How do you grip a surface that mixes exposed aromatic rings, backbone polar groups and arginines? The rings suit nonpolar company, while the backbone and charges need partners to replace any water you displace. That is the problem this site on a HAD domain-containing protein from Stenotrophomonas poses for a nanobody. Every structure and binding effect here is predicted by computation, not measured.

Target: MLSKLAGLLRAIGLTAPQSNATAPDVEQSPWREPRPGAVVVFVDVDGVLHRAENGSLEFAPVLTRVLLACPHADVVFSTNWRINASPEYLVNLLPPEVQDRVAGVTGVVEGQRFERELECMDYAERHGVLQFVAVDDNATLFLPGCHFLFRADRYDGLNDEAGARLSTWINFL

Starting nanobody: QVQLVESGGGLVQAGGSLRLSCAASGSTENIHIRGWYRQAPGKQRELVAAISNLGKIKYADSVKGRFTLSRDNAKNTVYLQMNSLKPEDTAVYYCNVLTSNEYWGQGTQVTVSS

Backbone model:
């Protein structure tokens, strides 16, 4: 309801200009809601889908296998890439057989310690997500002991062994 | 970074009971799942019972109704109460802790005599 209202207001010229990207494009969200009852997996890209910032996406196949092993899981990208990348670009980080599992991106919370944790929790609250995990290499963006963080090693990423452990955890939820 | 101390194994007659304990120490804030696996001679290691950080418990079908997993969060310890033991429960039992990494205890022998 509210996102349709926001879209309507923009169509008639009543939206404020967006000088700083703080959230996904709210004019017309290209994103669907997570499936009812889904476990949402918040996914960073750098240090997760490839080593450090090398851009290879060498571990995207591992995330694909996680999603196939965990049919109740939907992906929301929590990566800094979400700020400048189009929705189409982000969906295409994954192969077609799991692209329908991508439900969106987190909003932006700047100027706060532990901002990634806050961004994930804000998404979960706004979308009624009851079960979620976050896959991220940078633990400094989360409170110590954050119960939903799956910390990937920045230089080993979401490799096969980490993917198997993540799948085990998701399927336990 | 996580150390596991197992105890409670041994020899018991069929129909008897044992209680296994596994205490975790070190970097325990991020433990997602704790539990027990077992491996009998010539067999693959299999899940016996595990509990998530949110309290959900799962059991292998072969032990449901006979084994009970419980936890003491103050001691960072999980317990496996094994009742109505059968010779086929004979195995090495391993404590397992899942974080973003995986940790294993050294194993404790459980032998159930007929």
């Amino acid at each position: 309801m509210l996102s349709k209202l926001a879209g309507l207001l923009r169509a008639i010229g009543l939206t404020a200009p967006q000088s700083n990207a703080t959230a996904p494009d709210v004019e017309q969200s290209p994103w669907r809601e997570p499936r009812p009852g889904a476990v949402v997996v918040f996914v960073d890209v750098d240090g997760v889908l490839h080593r450090a910032e090398n851009g290879s996406l060498e571990f995207a196949p591992v995330l694909t296998r996680v999603l196939l092993a965990c049919p109740h899981a939907d992906v929301v990208f929590s990566t800094n890439w979400r700020i400048n990348a189009s929705p189409e670009y982000l969906v295409n980080l994954l192969p077609p057989e799991v692209q329908d599992r991508v439900a969106g991106v987190t909003g932006v919370v700047e100027g706060q310690r532990f901002e990634r944790e806050l961004e994930c929790m804000d998404y979960a609250e706004r979308h009624g997500v009851l079960q979620f995990v976050a896959v991220d290499d940078n633990a400094t963006l989360f409170l110590p002991g954050c119960h939903f963080l799956f910390r990937a090693d920045r230089y080993d990423g979401l490799n096969d062994e980490a993917g198997a452990r993540l799948s085990t955890w998701i399927n336990f939820l | 970074q996580v150390q596991l101390v197992e105890s409670g194994g041994g020899l018991v007659q069929a129909g008897g009971s044992l209680r296994l304990s596994c205490a975790a120490s070190g970097s325990t804030e991020n433990i997602h799942i704790r539990g027990w696996y077992r491996q009998a001679p010539g067999k693959q290691r299999e899940l016996v019972a595990a509990i998530s950080n949110l309290g959900k418990i799962k059991y292998a079908d072969s032990v449901k109704g006979r084994f009970t997993l419980s936890r003491d969060n103050a001691k960072n310890t999980v317990y496996l109460q094994m009742n109505s033991l059968k010779p086929e429960d004979t195995a090495v039992y391993y404590c397992n802790v899942l974080t973003s990494n995986e940790y294993w205890g050294q194993g404790t022998q459980v032998t159930v005599s007929s």

Numbering is sequential along each chain, with no antibody scheme, so residues numbered 145 and above are always the target's. The site comprises a loop (Gly145 to His147), a strand (Leu149 to Arg151) and a helix (Arg165 to Phe172) leading to the terminal Leu173. Each round is compared with the parent, the best design so far.

## Round 1: Ala50Asp/Ser52Thr

These CDR2 swaps are predicted to weaken binding sharply. Ala50 and Ser52 both sit against the target's Phe172, and the variant has no reliable pose. Charge or extra bulk beside that ring may be responsible, but the two swaps cannot be separated. The starting design remains the parent.

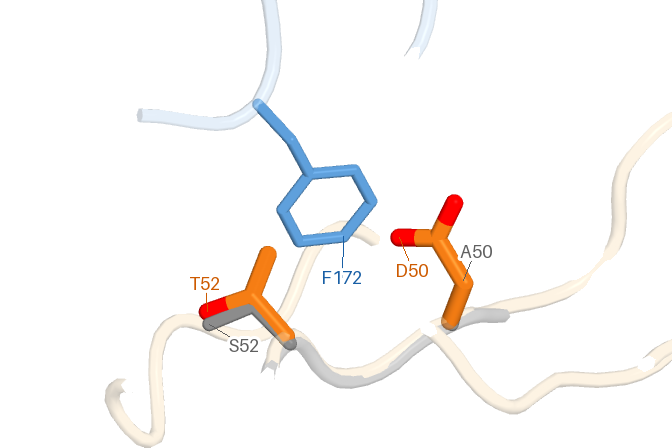
Ala50Asp/Ser52Thr laid onto the parent's pose beside Phe172, with old side chains in gray, new ones in orange and target residues in blue. Only one of the repeated predictions is pictured each time, with dashes for its possible hydrogen bonds; the text follows the consensus of the predictions, so the two can differ.

## Round 2: Ile33Leu

Ile33Leu, in CDR1, is predicted to strengthen binding and is carried forward. Both side chains rest on Thr168, Trp169 and Phe172, so the contacts alone don't explain the gain. Leucine branches farther from the backbone and may fit this helix face more comfortably.

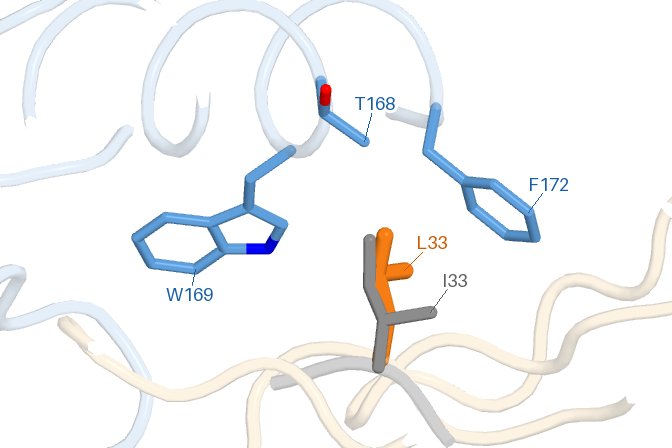
Ile33Leu with the target's Thr168, Trp169 and Phe172.

## Round 3: His32Phe/Asn53Gln

Predicted binding strengthens with His32Phe/Asn53Gln, and both swaps join the parent. His32 hydrogen-bonded to the Leu149 backbone and touched Trp169. Phe32 gives up that bond but nestles against Leu149, Phe150 and Trp169, a greasy patch that plausibly suits a nonpolar ring.

In CDR2, Gln53 leans on His147 where Asn53 bonded to its backbone. The binder's Asn30 and Lys56 also gain hydrogen bonds to the backbones of Cys146 and Phe172, respectively. This round alone cannot divide the credit.

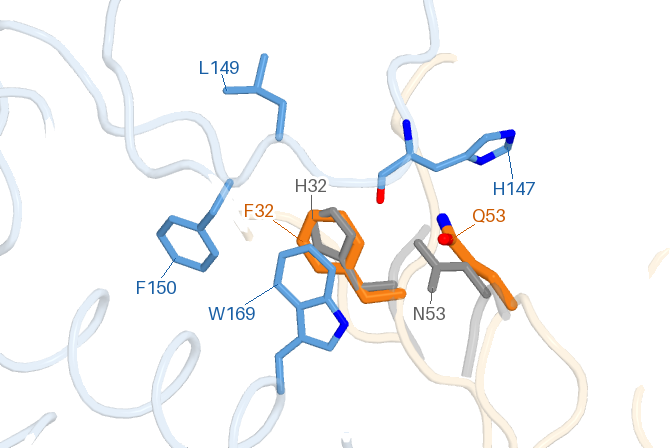
His32Phe/Asn53Gln with the target's His147, Leu149, Phe150 and Trp169.

## Round 4: Phe32Tyr

Adding a hydroxyl with Phe32Tyr is predicted to weaken binding, so Phe32 stays. Tyrosine keeps Phe150 and Trp169 but replaces packing against Leu149 with a bond to its backbone, and the binder's Ser100 stops packing against Arg151. The new hydrogen bond apparently fails to repay the lost nonpolar contact.

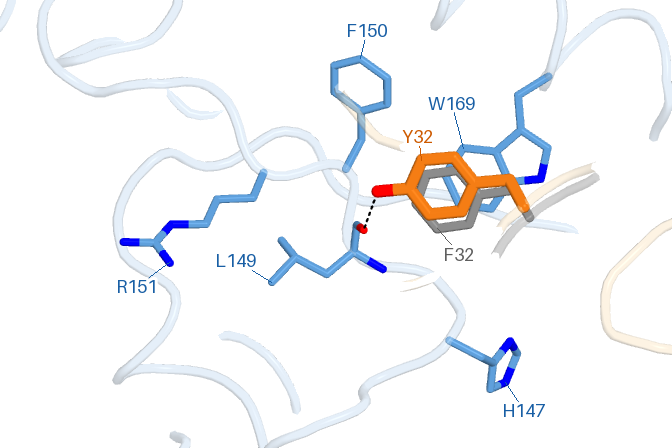
Phe32Tyr with the target's His147, Leu149, Phe150, Arg151 and Trp169.

## Round 5: Asn30Val/Ser52Asp

This pair is predicted to strengthen binding and becomes the new parent. In CDR1, Asn30 was bonded to the backbones of Cys146 and His147, whereas Val30 lies against Gly145. Asp52 touches Phe172 as serine did, and Gln53 picks up a hydrogen bond to the His147 backbone.

Valine may suit the exposed surface at glycine while freeing the loop backbone for Gln53, though neither swap is tested alone.

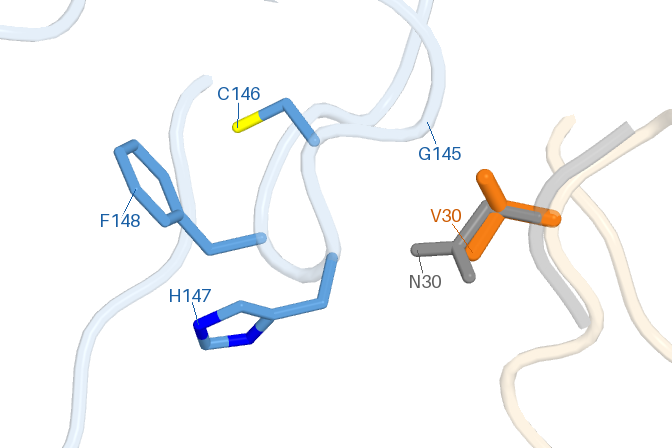
Asn30Val beside the target's Gly145, Cys146, His147 and Phe148.

## Round 6: Thr28Asp

Thr28Asp leaves predicted binding essentially unchanged and is not kept. Neither side chain makes a lasting contact with the target, so the added charge probably just faces water.

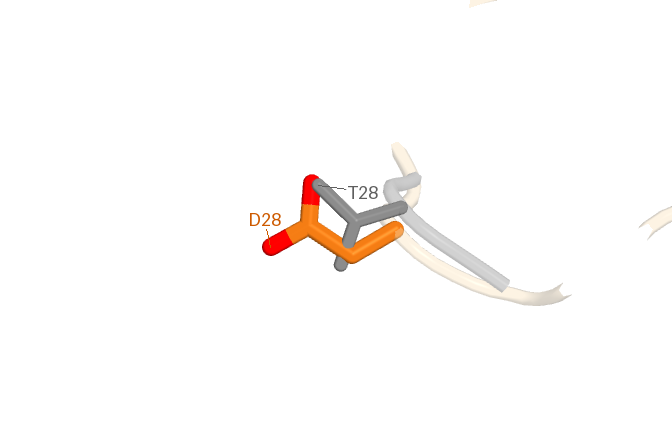
Thr28Asp, with no target residue near enough to be drawn.

## Round 7: Phe32Leu/Ser100Gly

Together these swaps are predicted to weaken binding greatly, and the parent stands. Leu32 reaches Phe150 and Trp169 but not Leu149. In CDR3, Gly100 keeps the main-chain bond to Arg165 but loses serine's packing against Arg151 and its bond to that residue's backbone.

The binder's Leu98 also loses Thr168, while its Leu54 gains His147. Both swaps loosen the hold on the target's strand, so either could be costly.

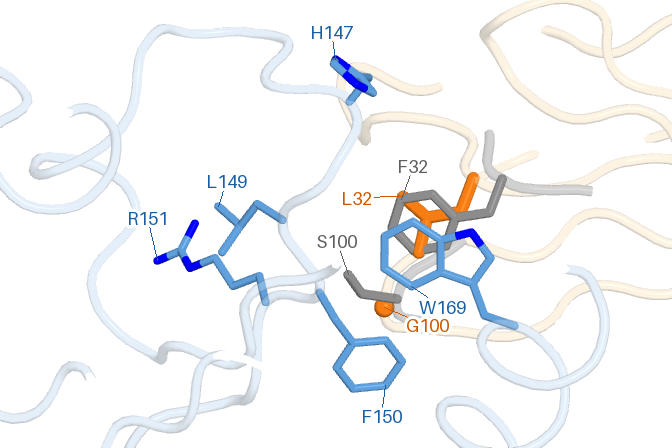
Phe32Leu/Ser100Gly with the target's His147, Leu149, Phe150, Arg151 and Trp169.

## Round 8: Leu33Phe

A large loss of binding is predicted for Leu33Phe, which is discarded. In the current parent, Leu33 contacts Trp169 and Phe172. Phenylalanine keeps Phe172 but trades Trp169 for Thr168, suggesting that a rigid ring cannot settle where leucine does.

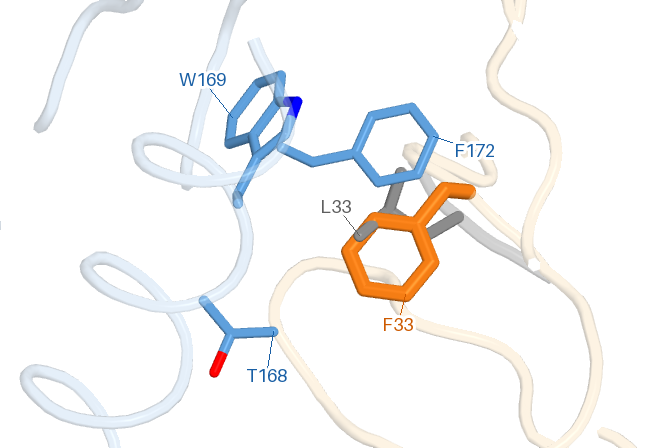
Leu33Phe with the target's Thr168, Trp169 and Phe172.

## Round 9: Phe32Leu/Leu98Val

Phe32Leu/Leu98Val is predicted to weaken binding severely and is dropped. The parent's Leu98, in CDR3, spans Arg165, Thr168 and Trp169, and Phe32 also touches Trp169. Shrinking both may leave that tryptophan poorly covered, but the variant's placement is too uncertain to tell.

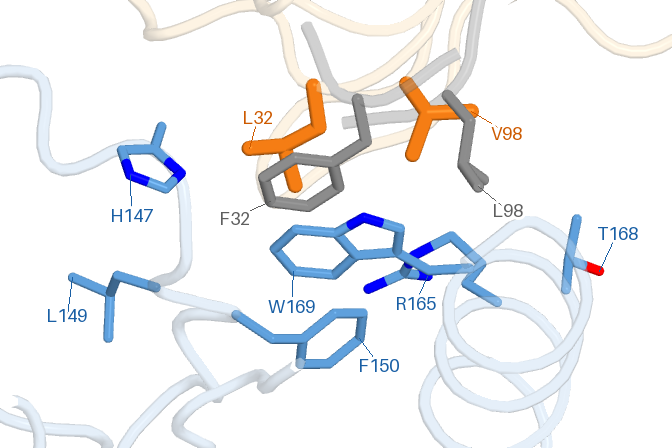
Phe32Leu/Leu98Val with the target's Leu149, Phe150, Arg165, Thr168 and Trp169.

## Round 10: Phe32Met/Ile57Val

Binding is predicted to weaken substantially with this pair, so the parent is retained. Like leucine, Met32 touches Phe150 and Trp169 while missing Leu149. Ile57, in CDR2, only grazed Phe172, and Val57 has no persistent contact. Losing the ring looks the likelier cause, although the swaps are not isolated.

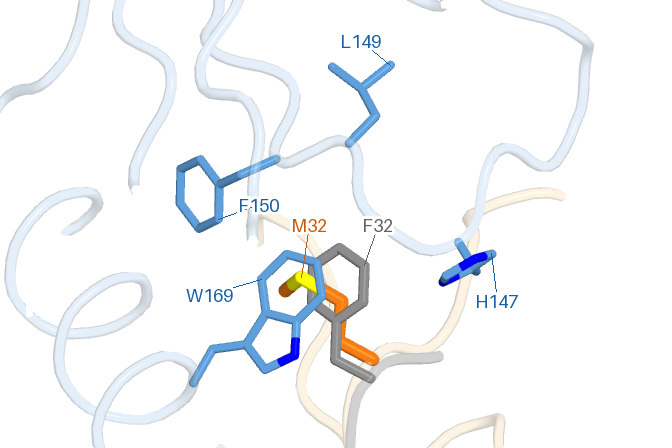
Phe32Met with the target's His147, Leu149, Phe150 and Trp169.

## Round 11: Phe32His

Restoring histidine with Phe32His is predicted to weaken binding, and it is not adopted. His32 regains its bond to the Leu149 backbone and keeps Trp169, but no longer packs against Leu149 or Phe150. Gln53 loses its bond to His147, while Leu33 gains Thr168.

This single swap supports phenylalanine's own contribution in round 3. As with tyrosine, a polar bond seems a poor substitute for covering the patch.

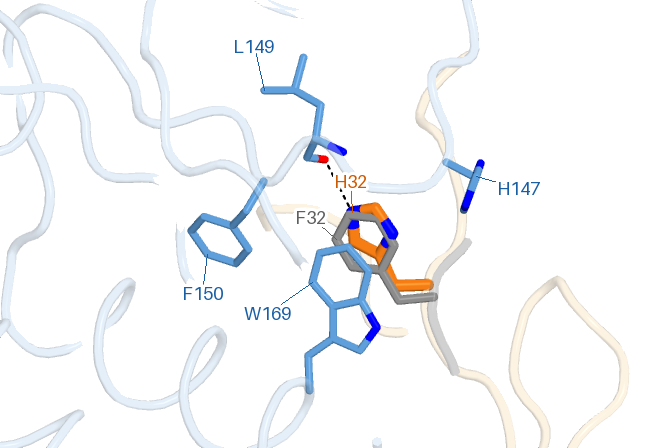
Phe32His with the target's His147, Leu149, Phe150 and Trp169.

## Round 12: Leu33Tyr/Ser100Gln

These swaps are predicted to weaken binding heavily and are set aside. No trustworthy pose emerges. Tyrosine may repeat phenylalanine's difficulty near Trp169, and glutamine may be too long to reproduce serine's bond to the Arg151 backbone.

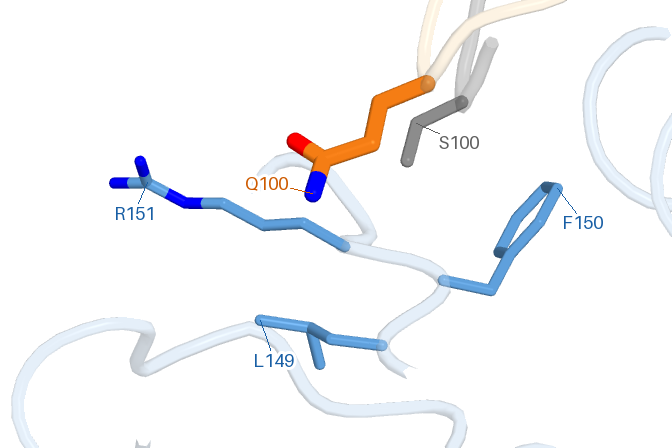
Ser100Gln beside the target's Leu149, Phe150 and Arg151.

## Round 13: Thr99Gly/Asn101His

The prediction for these CDR3 swaps is much weaker binding, leaving the parent in place. Thr99 only brushed Phe150, and Gly99 forms a main-chain bond to Arg165. His101, like asparagine, hardly meets Arg165.

Between them, however, Ser100 loses both its bond and its packing with Arg151, and Val30 leaves Gly145. New contacts from Leu54 to His147 and from Lys56 to the Leu173 backbone apparently cannot compensate. The residues flanking Ser100 may help hold it in position.

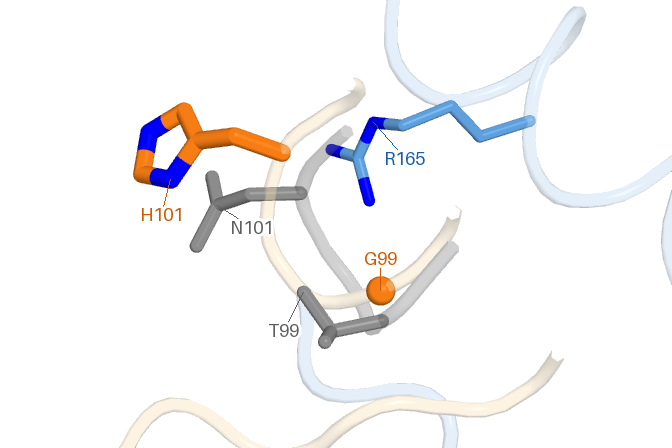
Thr99Gly/Asn101His with the target's Arg165.

## Round 14: Leu33Ile/Lys56Pro

Leu33Ile/Lys56Pro is predicted to weaken binding markedly, and neither swap is kept. Ile33 retains Trp169 and Phe172, though round 2 favored leucine. In CDR2, Lys56 lay against Phe172 and bonded to its backbone, whereas proline scarcely reaches it and has no hydrogen-bond donor. Ser100 gains contact with Phe150, but both swaps may contribute to the net loss.

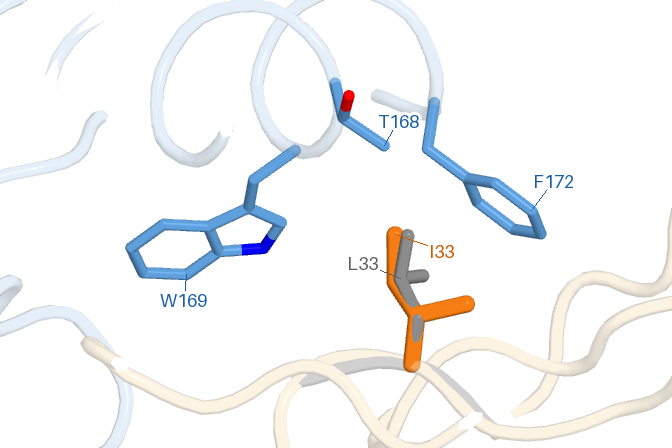
Leu33Ile with the target's Thr168, Trp169 and Phe172.

## Round 15: Asp52Ile/Ser100Ile

With two isoleucines introduced, predicted binding weakens steeply, and the parent carries on. The variant cannot be placed with confidence. Ile100 lacks the hydroxyl that bonded to the Arg151 backbone, and Ile52 may crowd Phe172, so extra hydrophobicity is no sure gain.

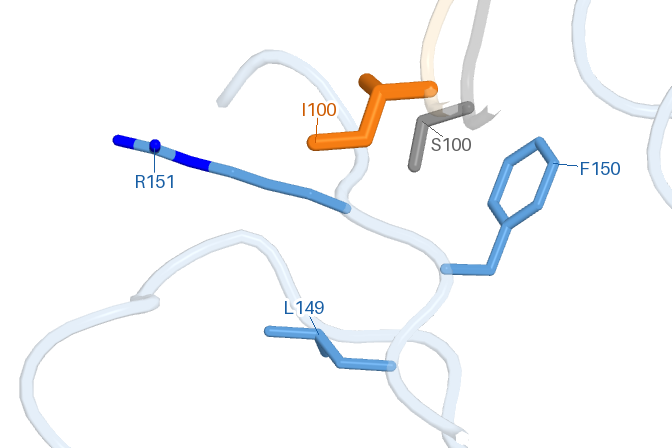
Ser100Ile laid onto the parent's pose beside the target's Leu149, Phe150 and Arg151.

## Round 16: Phe32Gly/Ser100Asn

This combination is predicted to weaken binding drastically and is not taken forward. There is no dependable pose to inspect. Glycine removes the ring that covered Leu149, Phe150 and Trp169, which could be enough on its own, so we learn little about asparagine beside Arg151.

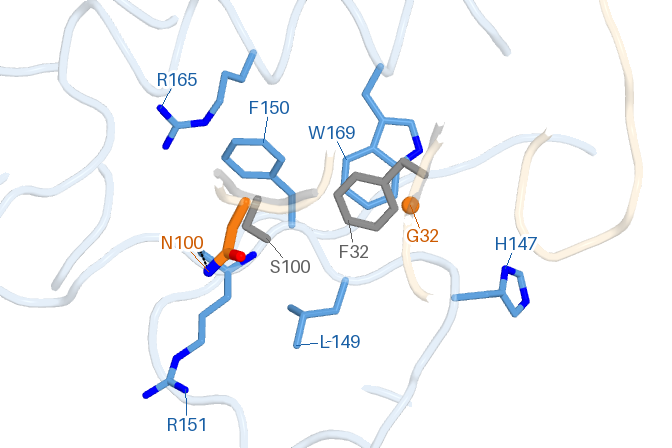
Phe32Gly/Ser100Asn with the target's Leu149, Phe150, Arg151, Arg165 and Trp169.

## Round 17: Ala50Gly/Glu102Leu

Ala50Gly/Glu102Leu is predicted to weaken binding by a wide margin, so the parent is unchanged. Glycine deletes the methyl that touched Phe172, and leucine removes a CDR3 negative charge lying against Arg165. Either loss could matter, and the pose is too uncertain to say which.

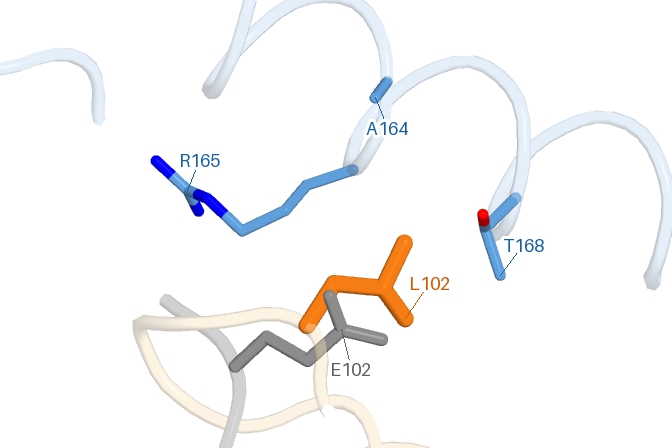
Glu102Leu with the target's Ala164, Arg165 and Thr168.

## What the target wants

The best design comes from round 5 and carries Asn30Val/His32Phe/Ile33Leu/Ser52Asp/Asn53Gln. It has a confidently modelled interface and is predicted to bind far more strongly than the start.

Final nanobody: QVQLVESGGGLVQAGGSLRLSCAASGSTEVIFLRGWYRQAPGKQRELVAAIDQLGKIKYADSVKGRFTLSRDNAKNTVYLQMNSLKPEDTAVYYCNVLTSNEYWGQGTQVTVSS

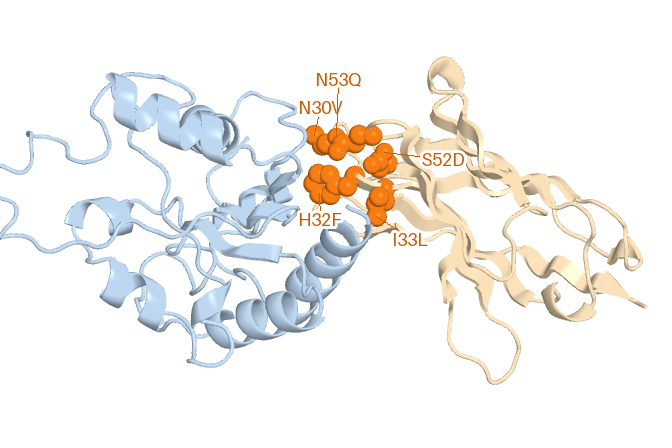
The final complex, with the target in pale blue, the binder in pale orange and side chains that differ from the start as orange spheres.

The predictions favor a closely fitted nonpolar center: phenylalanine at binder position 32 across Leu149, Phe150 and Trp169, and leucine at 33 against Trp169 and Phe172. Single swaps support both choices. Leu98 completes the cover along the helix.

Around that center the evidence comes from paired swaps or modelled contacts, so it is less specific. The favored design puts Val30 against Gly145, compact Ala50 and Asp52 beside Phe172, and acidic Glu102 by Arg165. Its polar side chains find target backbone: Gln53 at His147, Lys56 and Lys58 at the helix end, and the small Ser100 at Arg151.

The predictions argue against polar rings or non-aromatic side chains at 32, aromatic rings at 33, and disturbing Ser100 or its neighbors. An extra hydrogen bond is not favored here when it comes at the expense of packing across the central patch.